Designing a nanobody against a bacterial CPCC domain protein

The target is a bacterial cysteine-rich CPCC domain-containing protein, possibly a single domain of it: MIERTCDLCAAARLTTWYHEDTVCWVADCEICDVPMVVWRRHGTAPPASELAHMTATLERVARERFGEFWVDGHRRNIPDHWHAHGRPQGAAALSWWTRRLRR

The starting binder is a nanobody (VHH) of 126 residues: QVQLQESGGGLVAAGGSLRLSCAASGNNIENFSVGWYRQAPGKERELVASIFINGWTYYADSVKGRFTISRDNAKNTVYLAMASLKPEDTAVYYCAAADESDSLRRRRRGRESFYWGQGTQVTVSS

Structure prediction before any mutation:
């Protein structure tokens, strides 16, 4: 299901995209500047196989970007469209933090 | 957007303790990763401690074991508890916050990804 007023349904190419397929896309979050995986369909409960696929895809991208990372599934501003962030952890988090300060 | 105000600095004898506060307004601090920086005269600003959005904390080697960062979302405030203070801890201490919110096009307008407080002086006498 697509919701016309949902920014994630729009799938606008506003940042670097790392992956796309019929299930999901992975691109940088505009605000926190880390990869996020976004389900193509509007809703909160992807089928188990799609959830596994999206999680694995995000992990590959986040590992390549940061090495040490964690998956943040907490939806803060868009609670009705499934997505997750791959955030840096440990030494990678420090490097990322310092880089954001300079922007 | 978020506004940050530090408080709790002052003069303290070596070995003493202080607790700095970074009070946030205009947004919920729980949506931010927060760090404390310090800058002594003639030196570069350095990261002292951070608390990330997942609760993970980082401490610079020079303060590890003596300083504790914590977050109280109900008070919209981040704290830096400083114990066993040394003269070399003398500096202006700054709170900084990085926005970890979801991507929203409308929120991007007029928003920064990183915000600073104005600083609070800590002076540790020998």
């Amino acid at each position: 299901m697509i919701e016309r007023t949902c920014d994630l349904c729009a799938a606008a190419r506003l940042t670097t995209w790392y992956h796309e397929d019929t299930v999901c896309w992975v691109a940088d979050c505009e605000i926190c500047d880390v990869p996020m995986v976004v389900w193509r369909r509007h809703g909160t409960a992807p089928p188990a196989s799609e959830l596994a696929h999206m999680t694995a895809t995000l992990e590959r991208v986040a590992r390549e970007r940061f090495g040490e990372f964690w998956v943040d599934g907490h939806r803060r501003n868009i609670p009705d469209h499934w997505h997750a962030h791959g955030r840096p952890q440990g030494a990678a988090a420090l490097s990322w933090w310092t880089r954001r300060l300079r922007r | 957007q978020v506004q940050l105000q530090e408080s709790g600095g002052g003069l303290v004898a070596a070995g003493g303790s202080l607790r700095l506060s970074c009070a946030a307004s205009g947004n919920n601090i729980e949506n931010f990763s927060v760090g404390w920086y310090r800058q002594a005269p003639g030196k570069e600003r350095e990261l002292v401690a951070s608390i990330f959005i997942n609760g993970w904390t980082y401490y610079a080697d020079s303060v590890k074991g003596r300083f504790t960062i914590s977050r109280d979302n109900a008070k919209n405030t981040v704290y830096l508890a400083m114990a066993s203070l040394k003269p070399e801890d003398t500096a202006v201490y700054y709170c900084a916050a990085a926005d970890e919110s979801d991507s929203l096009r409308r929120r991007r307008r007029g928003r920064e990804s990183f915000y600073w407080g104005q600083g609070t002086q800590v002076t540790v006498s020998s």

The site has two main regions. A helix near the target's C-terminus presents Ala93, Leu94, Trp97, Arg100 and Leu101 to the nanobody's framework and binding loops (CDRs). Beside it, strands and loops bearing target Ile31, Met36, Arg76, Asn77, His83 and Arg87 receive the long CDR3. Residues are numbered sequentially along each chain, not by an antibody scheme.

All structures and binding changes here are computed, reflecting how a predictive model rates each interface, and none is measured. Each variant mutates the baseline, meaning the best binder so far.

1. Glu100Phe replaces a CDR3 glutamate that forms salt bridges with target Arg87 and Arg100 and makes a backbone hydrogen bond to the former. Predicted binding is greatly reduced. The model cannot place this binder reliably, so its new contacts are unknown. A neutral ring cannot balance the arginines' positive charge, which probably explains the loss.

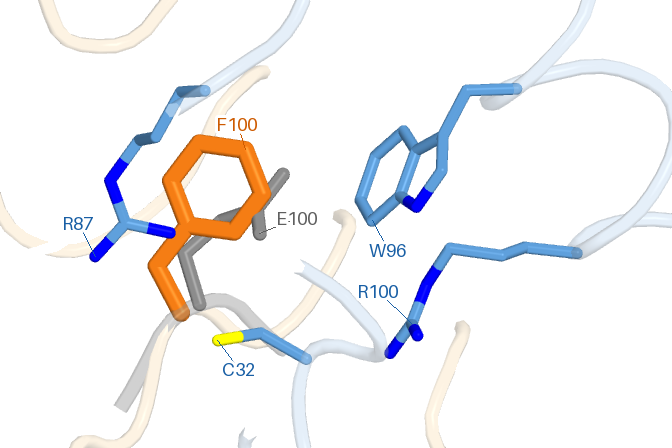
Glu100Phe near target Arg87 and Arg100, with the old side chain gray, the new one orange and target residues blue, as in all close-ups. Throughout, dashed lines are the polar contacts of just the one model drawn; only those that persist from model to model count as bonds in the text.

2. Tyr58Val and Asp99Ser come together. In CDR2, Tyr58 rests against target Leu94; in CDR3, Asp99 touches target Ile31 and makes a backbone hydrogen bond to target Arg100. The variant falls far behind in the prediction, with no dependable bound structure. It gives up both an aromatic ring and a negative charge, and their effects cannot be separated.

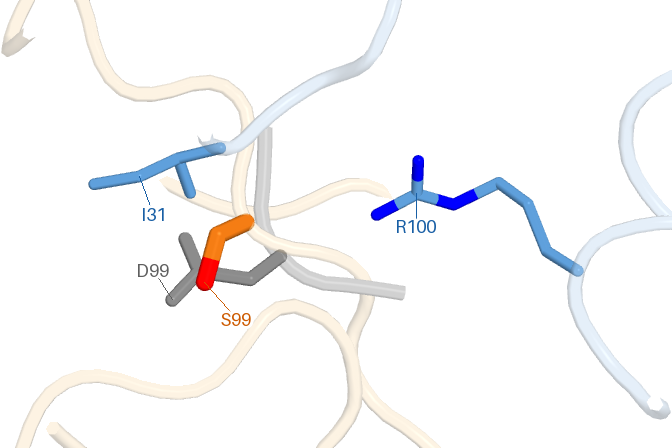
Asp99Ser with target Ile31 and Arg100.

3. Tyr58Asp changes only the tyrosine lying against target Leu94. This is a much poorer predicted binder, and again its placement is uncertain. A change at position 58 is therefore enough to upset the modelled complex. A short, charged side chain is presumably a poor substitute for a broad ring that covers a leucine.

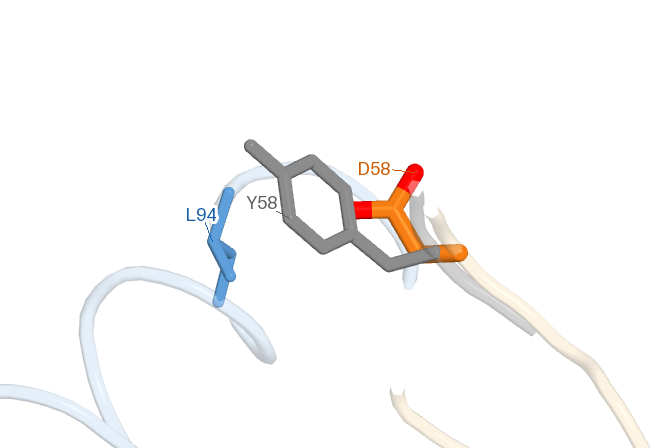
Tyr58Asp beside target Leu94.

4. Ser101Lys lengthens a CDR3 residue that only grazes target Cys29, Ile31, Cys32 and Asn77. The mutation is expected to reduce affinity. Lysine reaches target Asn77, but the salt bridges from binder Glu100 to target Arg100 and from binder Arg108 to target Glu30 disappear. The long side chain may crowd this part of the loop and shift its neighbors.

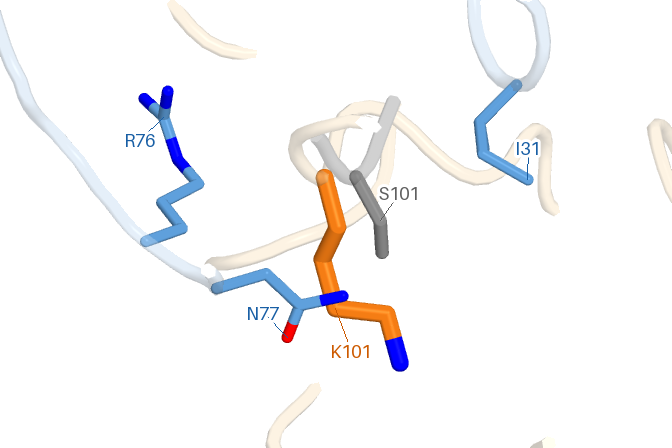
Ser101Lys with target Ile31, Arg76 and Asn77.

5. Ala98Val enlarges a CDR3 alanine that sits against target Trp97. Predicted binding is reduced. Valine touches target Trp96 as well as Trp97, yet target Arg100 loses its hydrogen bond to binder Asp99 and its salt bridge to binder Glu100. The branched side chain seems to buy hydrophobic contact at the expense of the polar pairings next door.

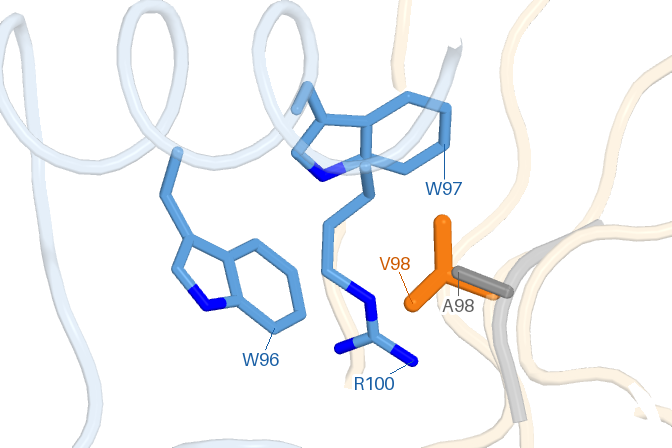
Ala98Val with target Trp96, Trp97 and Arg100.

6. Asp102Ile replaces a CDR3 aspartate that hydrogen-bonds to the backbone of target Arg76, Asn77 and Ile78, and also to target His83. A large loss of affinity is predicted, and no trustworthy arrangement of the complex emerges. A carboxylate is well suited to gathering the backbone NH groups of a loop. Isoleucine cannot accept hydrogen bonds through its side chain and would probably leave those groups unsatisfied.

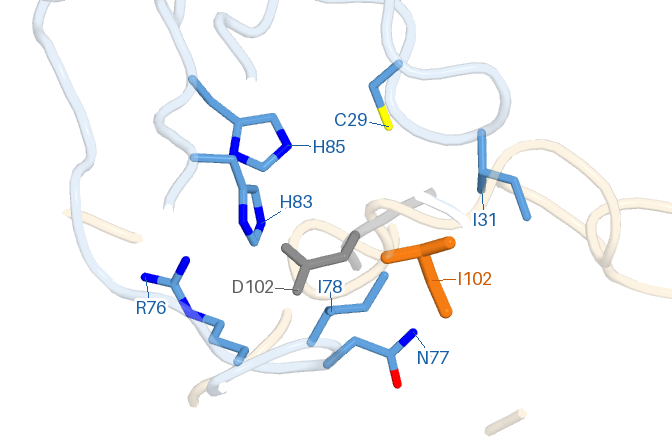
Asp102Ile with target Arg76, Asn77, Ile78 and His83.

7. Ser101Gly removes the side chain that lightly brushes target Cys29, Ile31, Cys32 and Asn77. Predicted binding is improved, and this variant becomes the baseline. Glycine itself still makes only glancing contacts. Elsewhere, binder Arg111 meets target Ile31, while binder Arg108 loses its salt bridge to target Glu30. Together with the lysine result, this suggests that the loop benefits from less bulk or more backbone freedom at position 101.

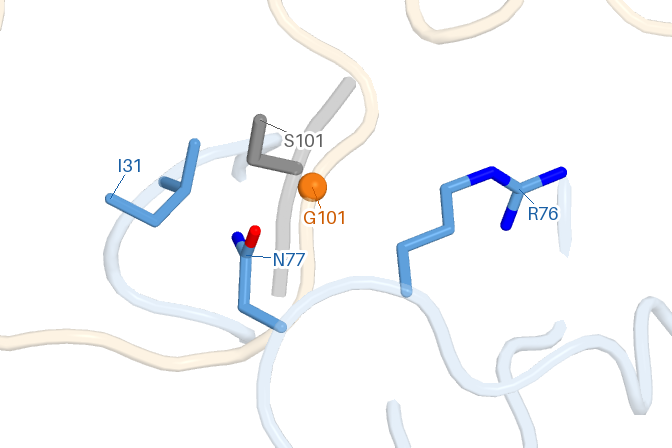
Ser101Gly with target Ile31, Arg76 and Asn77.

8. Phe52Ile alters a CDR2 ring that lies against target Ala93 and Trp97. The variant comes out behind in the prediction. Isoleucine contacts target Trp70 instead, binder Trp56 loses touch with target Gly90, and binder Tyr37 switches its hydrogen bond to the backbone of target Trp97. A flat ring likely fits the helix surface better than a branched chain, although both are hydrophobic.

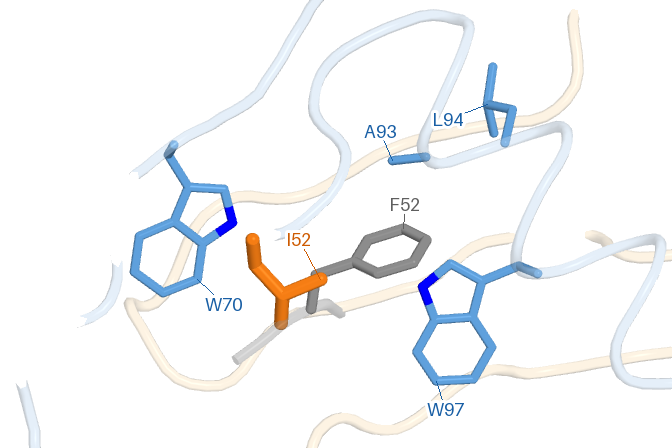
Phe52Ile with target Trp70, Ala93, Leu94 and Trp97.

9. Arg111Tyr exchanges a CDR3 arginine that leans on target Ile31. Predicted binding is essentially unchanged, and the baseline keeps arginine. Tyrosine finds no lasting partner on the target, and binder Ile53 parts from target Arg76. The contact that Arg111 gained in variant 7 thus appears dispensable.

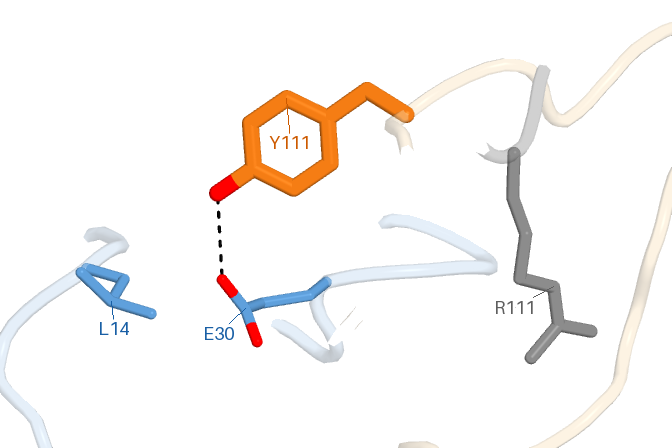
Arg111Tyr near target Leu14 and Glu30, with the old binder superimposed on the new pose.

10. Tyr58Leu puts an aliphatic side chain in place of the ring against target Leu94. It is expected to reduce affinity sharply. Leucine still touches target Leu94 and adds target Ala93, while binder Asp102 loses its packing against target Arg76. These contacts do not explain so large a drop. Since every replacement tried at position 58 accompanies a heavy loss, tyrosine's size and shape may matter beyond simple hydrophobicity.

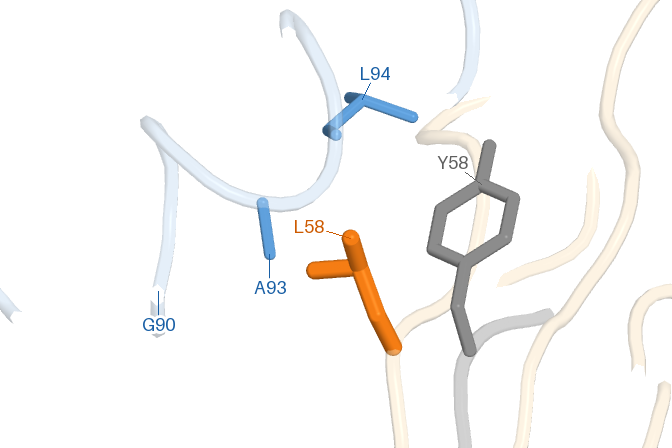
Tyr58Leu with target Gly90, Ala93 and Leu94.

11. Arg105Lys keeps the positive charge of a CDR3 residue that touches target Leu14. The variant comes out about level in the prediction and is not carried forward. Lysine trades the Leu14 contact for a backbone hydrogen bond with target Asp7. This position seems to accept either long, basic side chain.

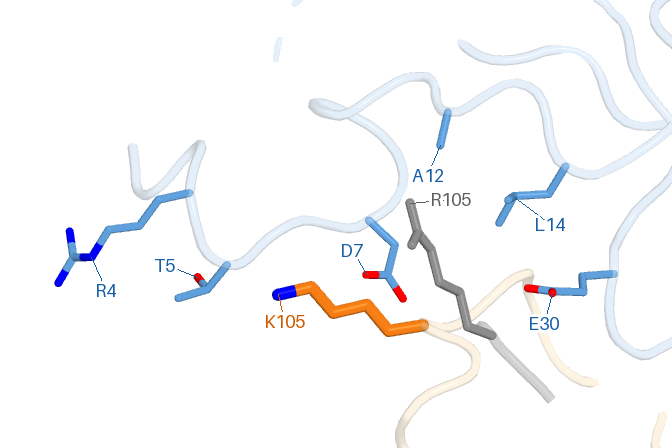
Arg105Lys with target Asp7, Leu14 and Glu30.

12. Asp102Lys reverses the charge of the aspartate bonded to target His83 and to the backbone of target Arg76, Asn77 and Ile78. The result is a far poorer predicted binder. Lysine touches target His85, loses those hydrogen bonds and brings its positive charge close to target Arg76. As with isoleucine, the missing carboxylate is the likely cause, here perhaps compounded by repulsion.

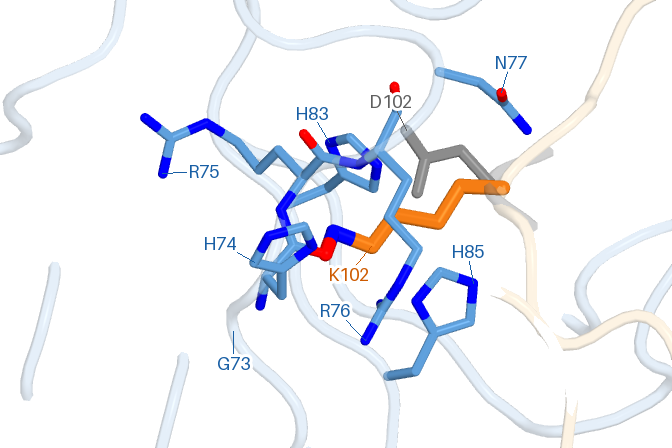
Asp102Lys with target Arg76, Asn77, His83 and His85.

13. Ser50Tyr places a large ring at a CDR2 position where serine only skims target Trp97. Predicted binding is strongly reduced. Tyrosine presses against target Leu94 and Trp97 and hydrogen-bonds to the backbone of target Ala93 and Leu94, but binder Phe52 loses contact with Trp97. The added bulk probably disturbs an existing fit, showing that new contacts need not make a better interface.

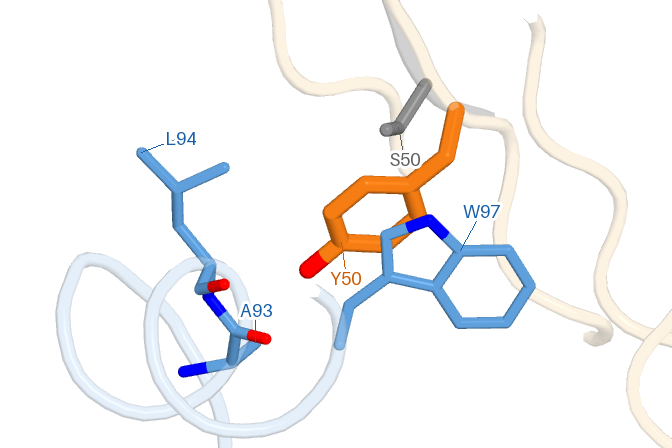
Ser50Tyr with target Ala93, Leu94 and Trp97.

14. Ser50Arg gives the same serine, at the edge of target Trp97, a long, charged replacement. This variant lands far behind in the prediction. Arginine lies against the tryptophan, while the binder's framework residue Tyr37 loses both its hydrogen bond and its packing there. Two chemically different large residues each displace a partner of target Trp97, which points to limited space at position 50.

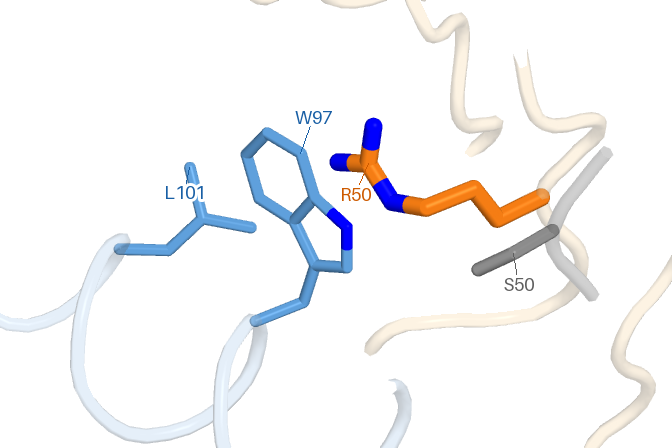
Ser50Arg with target Trp97 and Leu101.

15. Ser103Gly trims a CDR3 serine that contacts target Cys29 and Met36. The mutation is expected to enhance affinity and joins Ser101Gly in the baseline. Glycine forms a backbone-to-backbone hydrogen bond with target Glu30, and binder Asp102 gains a backbone hydrogen bond to target Asn77 and a contact with target His85. Removing the side chain plausibly lets the loop settle closer around the aspartate.

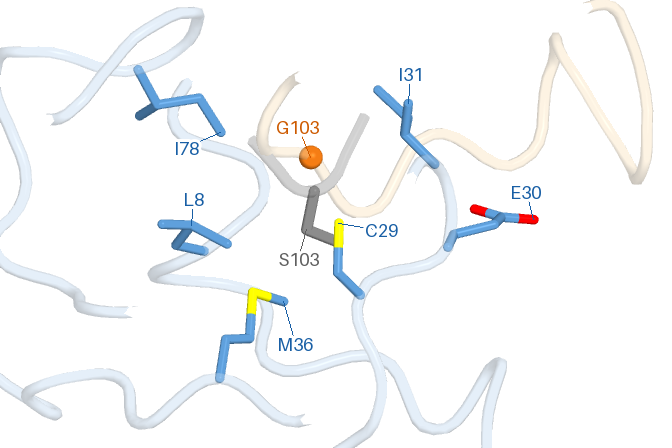
Ser103Gly with target Cys29, Glu30, Met36 and Ile78.

16. Gly35Val and Ile53Ala are made together. In CDR1, Gly35 is just within reach of target Trp97; in CDR2, Ile53 rests on target Trp70 and Arg76. Predicted binding is greatly reduced. Valine now presses on target Trp97, which loses its contacts with binder Tyr37, and alanine retains only a faint contact with target Arg76. Crowding at the tryptophan, lost packing at position 53, or both could be responsible.

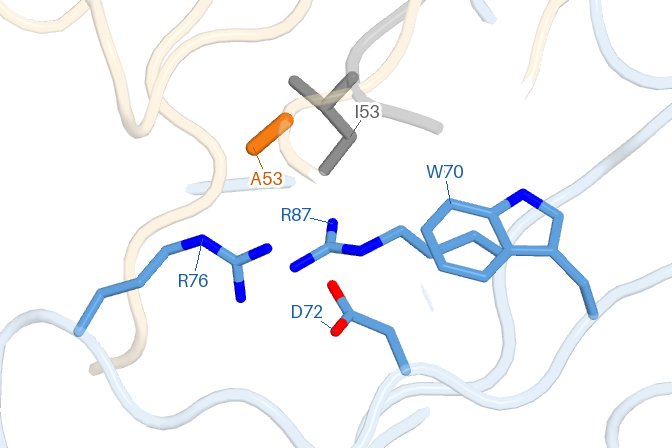
Ile53Ala with target Trp70, Arg76 and Arg87.

17. Ile53Leu and Leu104Phe change two hydrophobic residues. Ile53 touches target Trp70 and Arg76, and in the baseline, Leu104 of CDR3 touches target Leu14, Trp25 and Met36. The variant is a better predicted binder, and both mutations enter the baseline. Leu53 keeps target Trp70 and exchanges Arg76 for Arg87. Phe104 keeps the leucine's partners and extends to target Leu8, Thr15 and Ala27. Fuller occupation of this largely hydrophobic pocket is a plausible explanation, but neither mutation is tested alone.

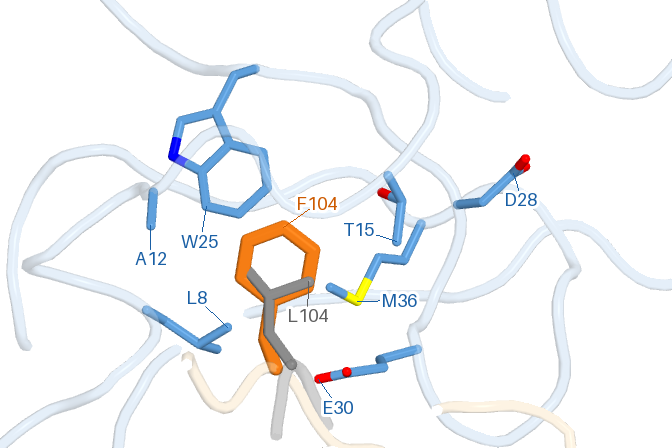
Leu104Phe with target Leu8, Thr15, Trp25 and Met36.

18. Asp99Gly removes the CDR3 side chain that touches target Ile31, at a residue that also makes a backbone hydrogen bond to target Arg100. Affinity is expected to fall steeply, so the baseline stands. The hydrogen bond survives, but the Ile31 contact is lost, as is the salt bridge from binder Glu100 to target Arg100. Aspartate may help hold this stretch of loop in position, a reading also consistent with variant 2.

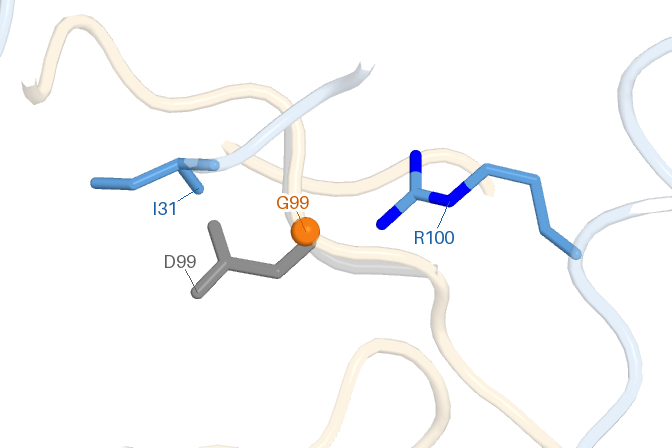
Asp99Gly with target Ile31 and Arg100.

The best design overall is variant 17, carrying Ile53Leu, Ser101Gly, Ser103Gly and Leu104Phe. It is a far better predicted binder than the start, and its interface is modelled with confidence.

Its sequence is: QVQLQESGGGLVAAGGSLRLSCAASGNNIENFSVGWYRQAPGKERELVASIFLNGWTYYADSVKGRFTISRDNAKNTVYLAMASLKPEDTAVYYCAAADEGDGFRRRRRGRESFYWGQGTQVTVSS

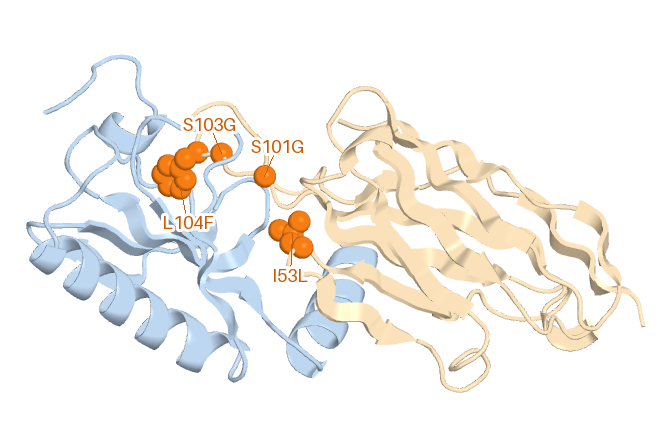
The whole final complex, with the target pale blue, the binder pale orange and the side chains that differ from the start as orange spheres.

Against this target, the predictions favor a CDR3 built around acidic residues. Binder Asp102 bonds to the target's Arg76 to Ile78 backbone and His83, Glu100 pairs with target Arg87 and Arg100, and Asp99 appears to support that pairing. Glycine is preferred on either side of Asp102, at positions 101 and 103, though not at 99. The best design also has phenylalanine at 104, in the pocket by target Trp25 and Met36, and leucine at 53 against target Trp70, a combination supported only as a pair.

Along the target's helix, the predictions favor keeping the binder's aromatic residues: Tyr58 against target Leu94 and Phe52 against target Ala93 and Trp97. Binder Tyr37, Phe114 and Trp116 complete the cover over target Trp97 and Leu101, although they are never mutated. Binder positions 105 and 111 tolerate the substitutions tried. The changes to avoid are removing the CDR3 carboxylates, replacing the rings at 52 and 58, putting a long basic residue at 101 or 102, and adding bulk beside target Trp97 at positions 50, 98 and possibly 35.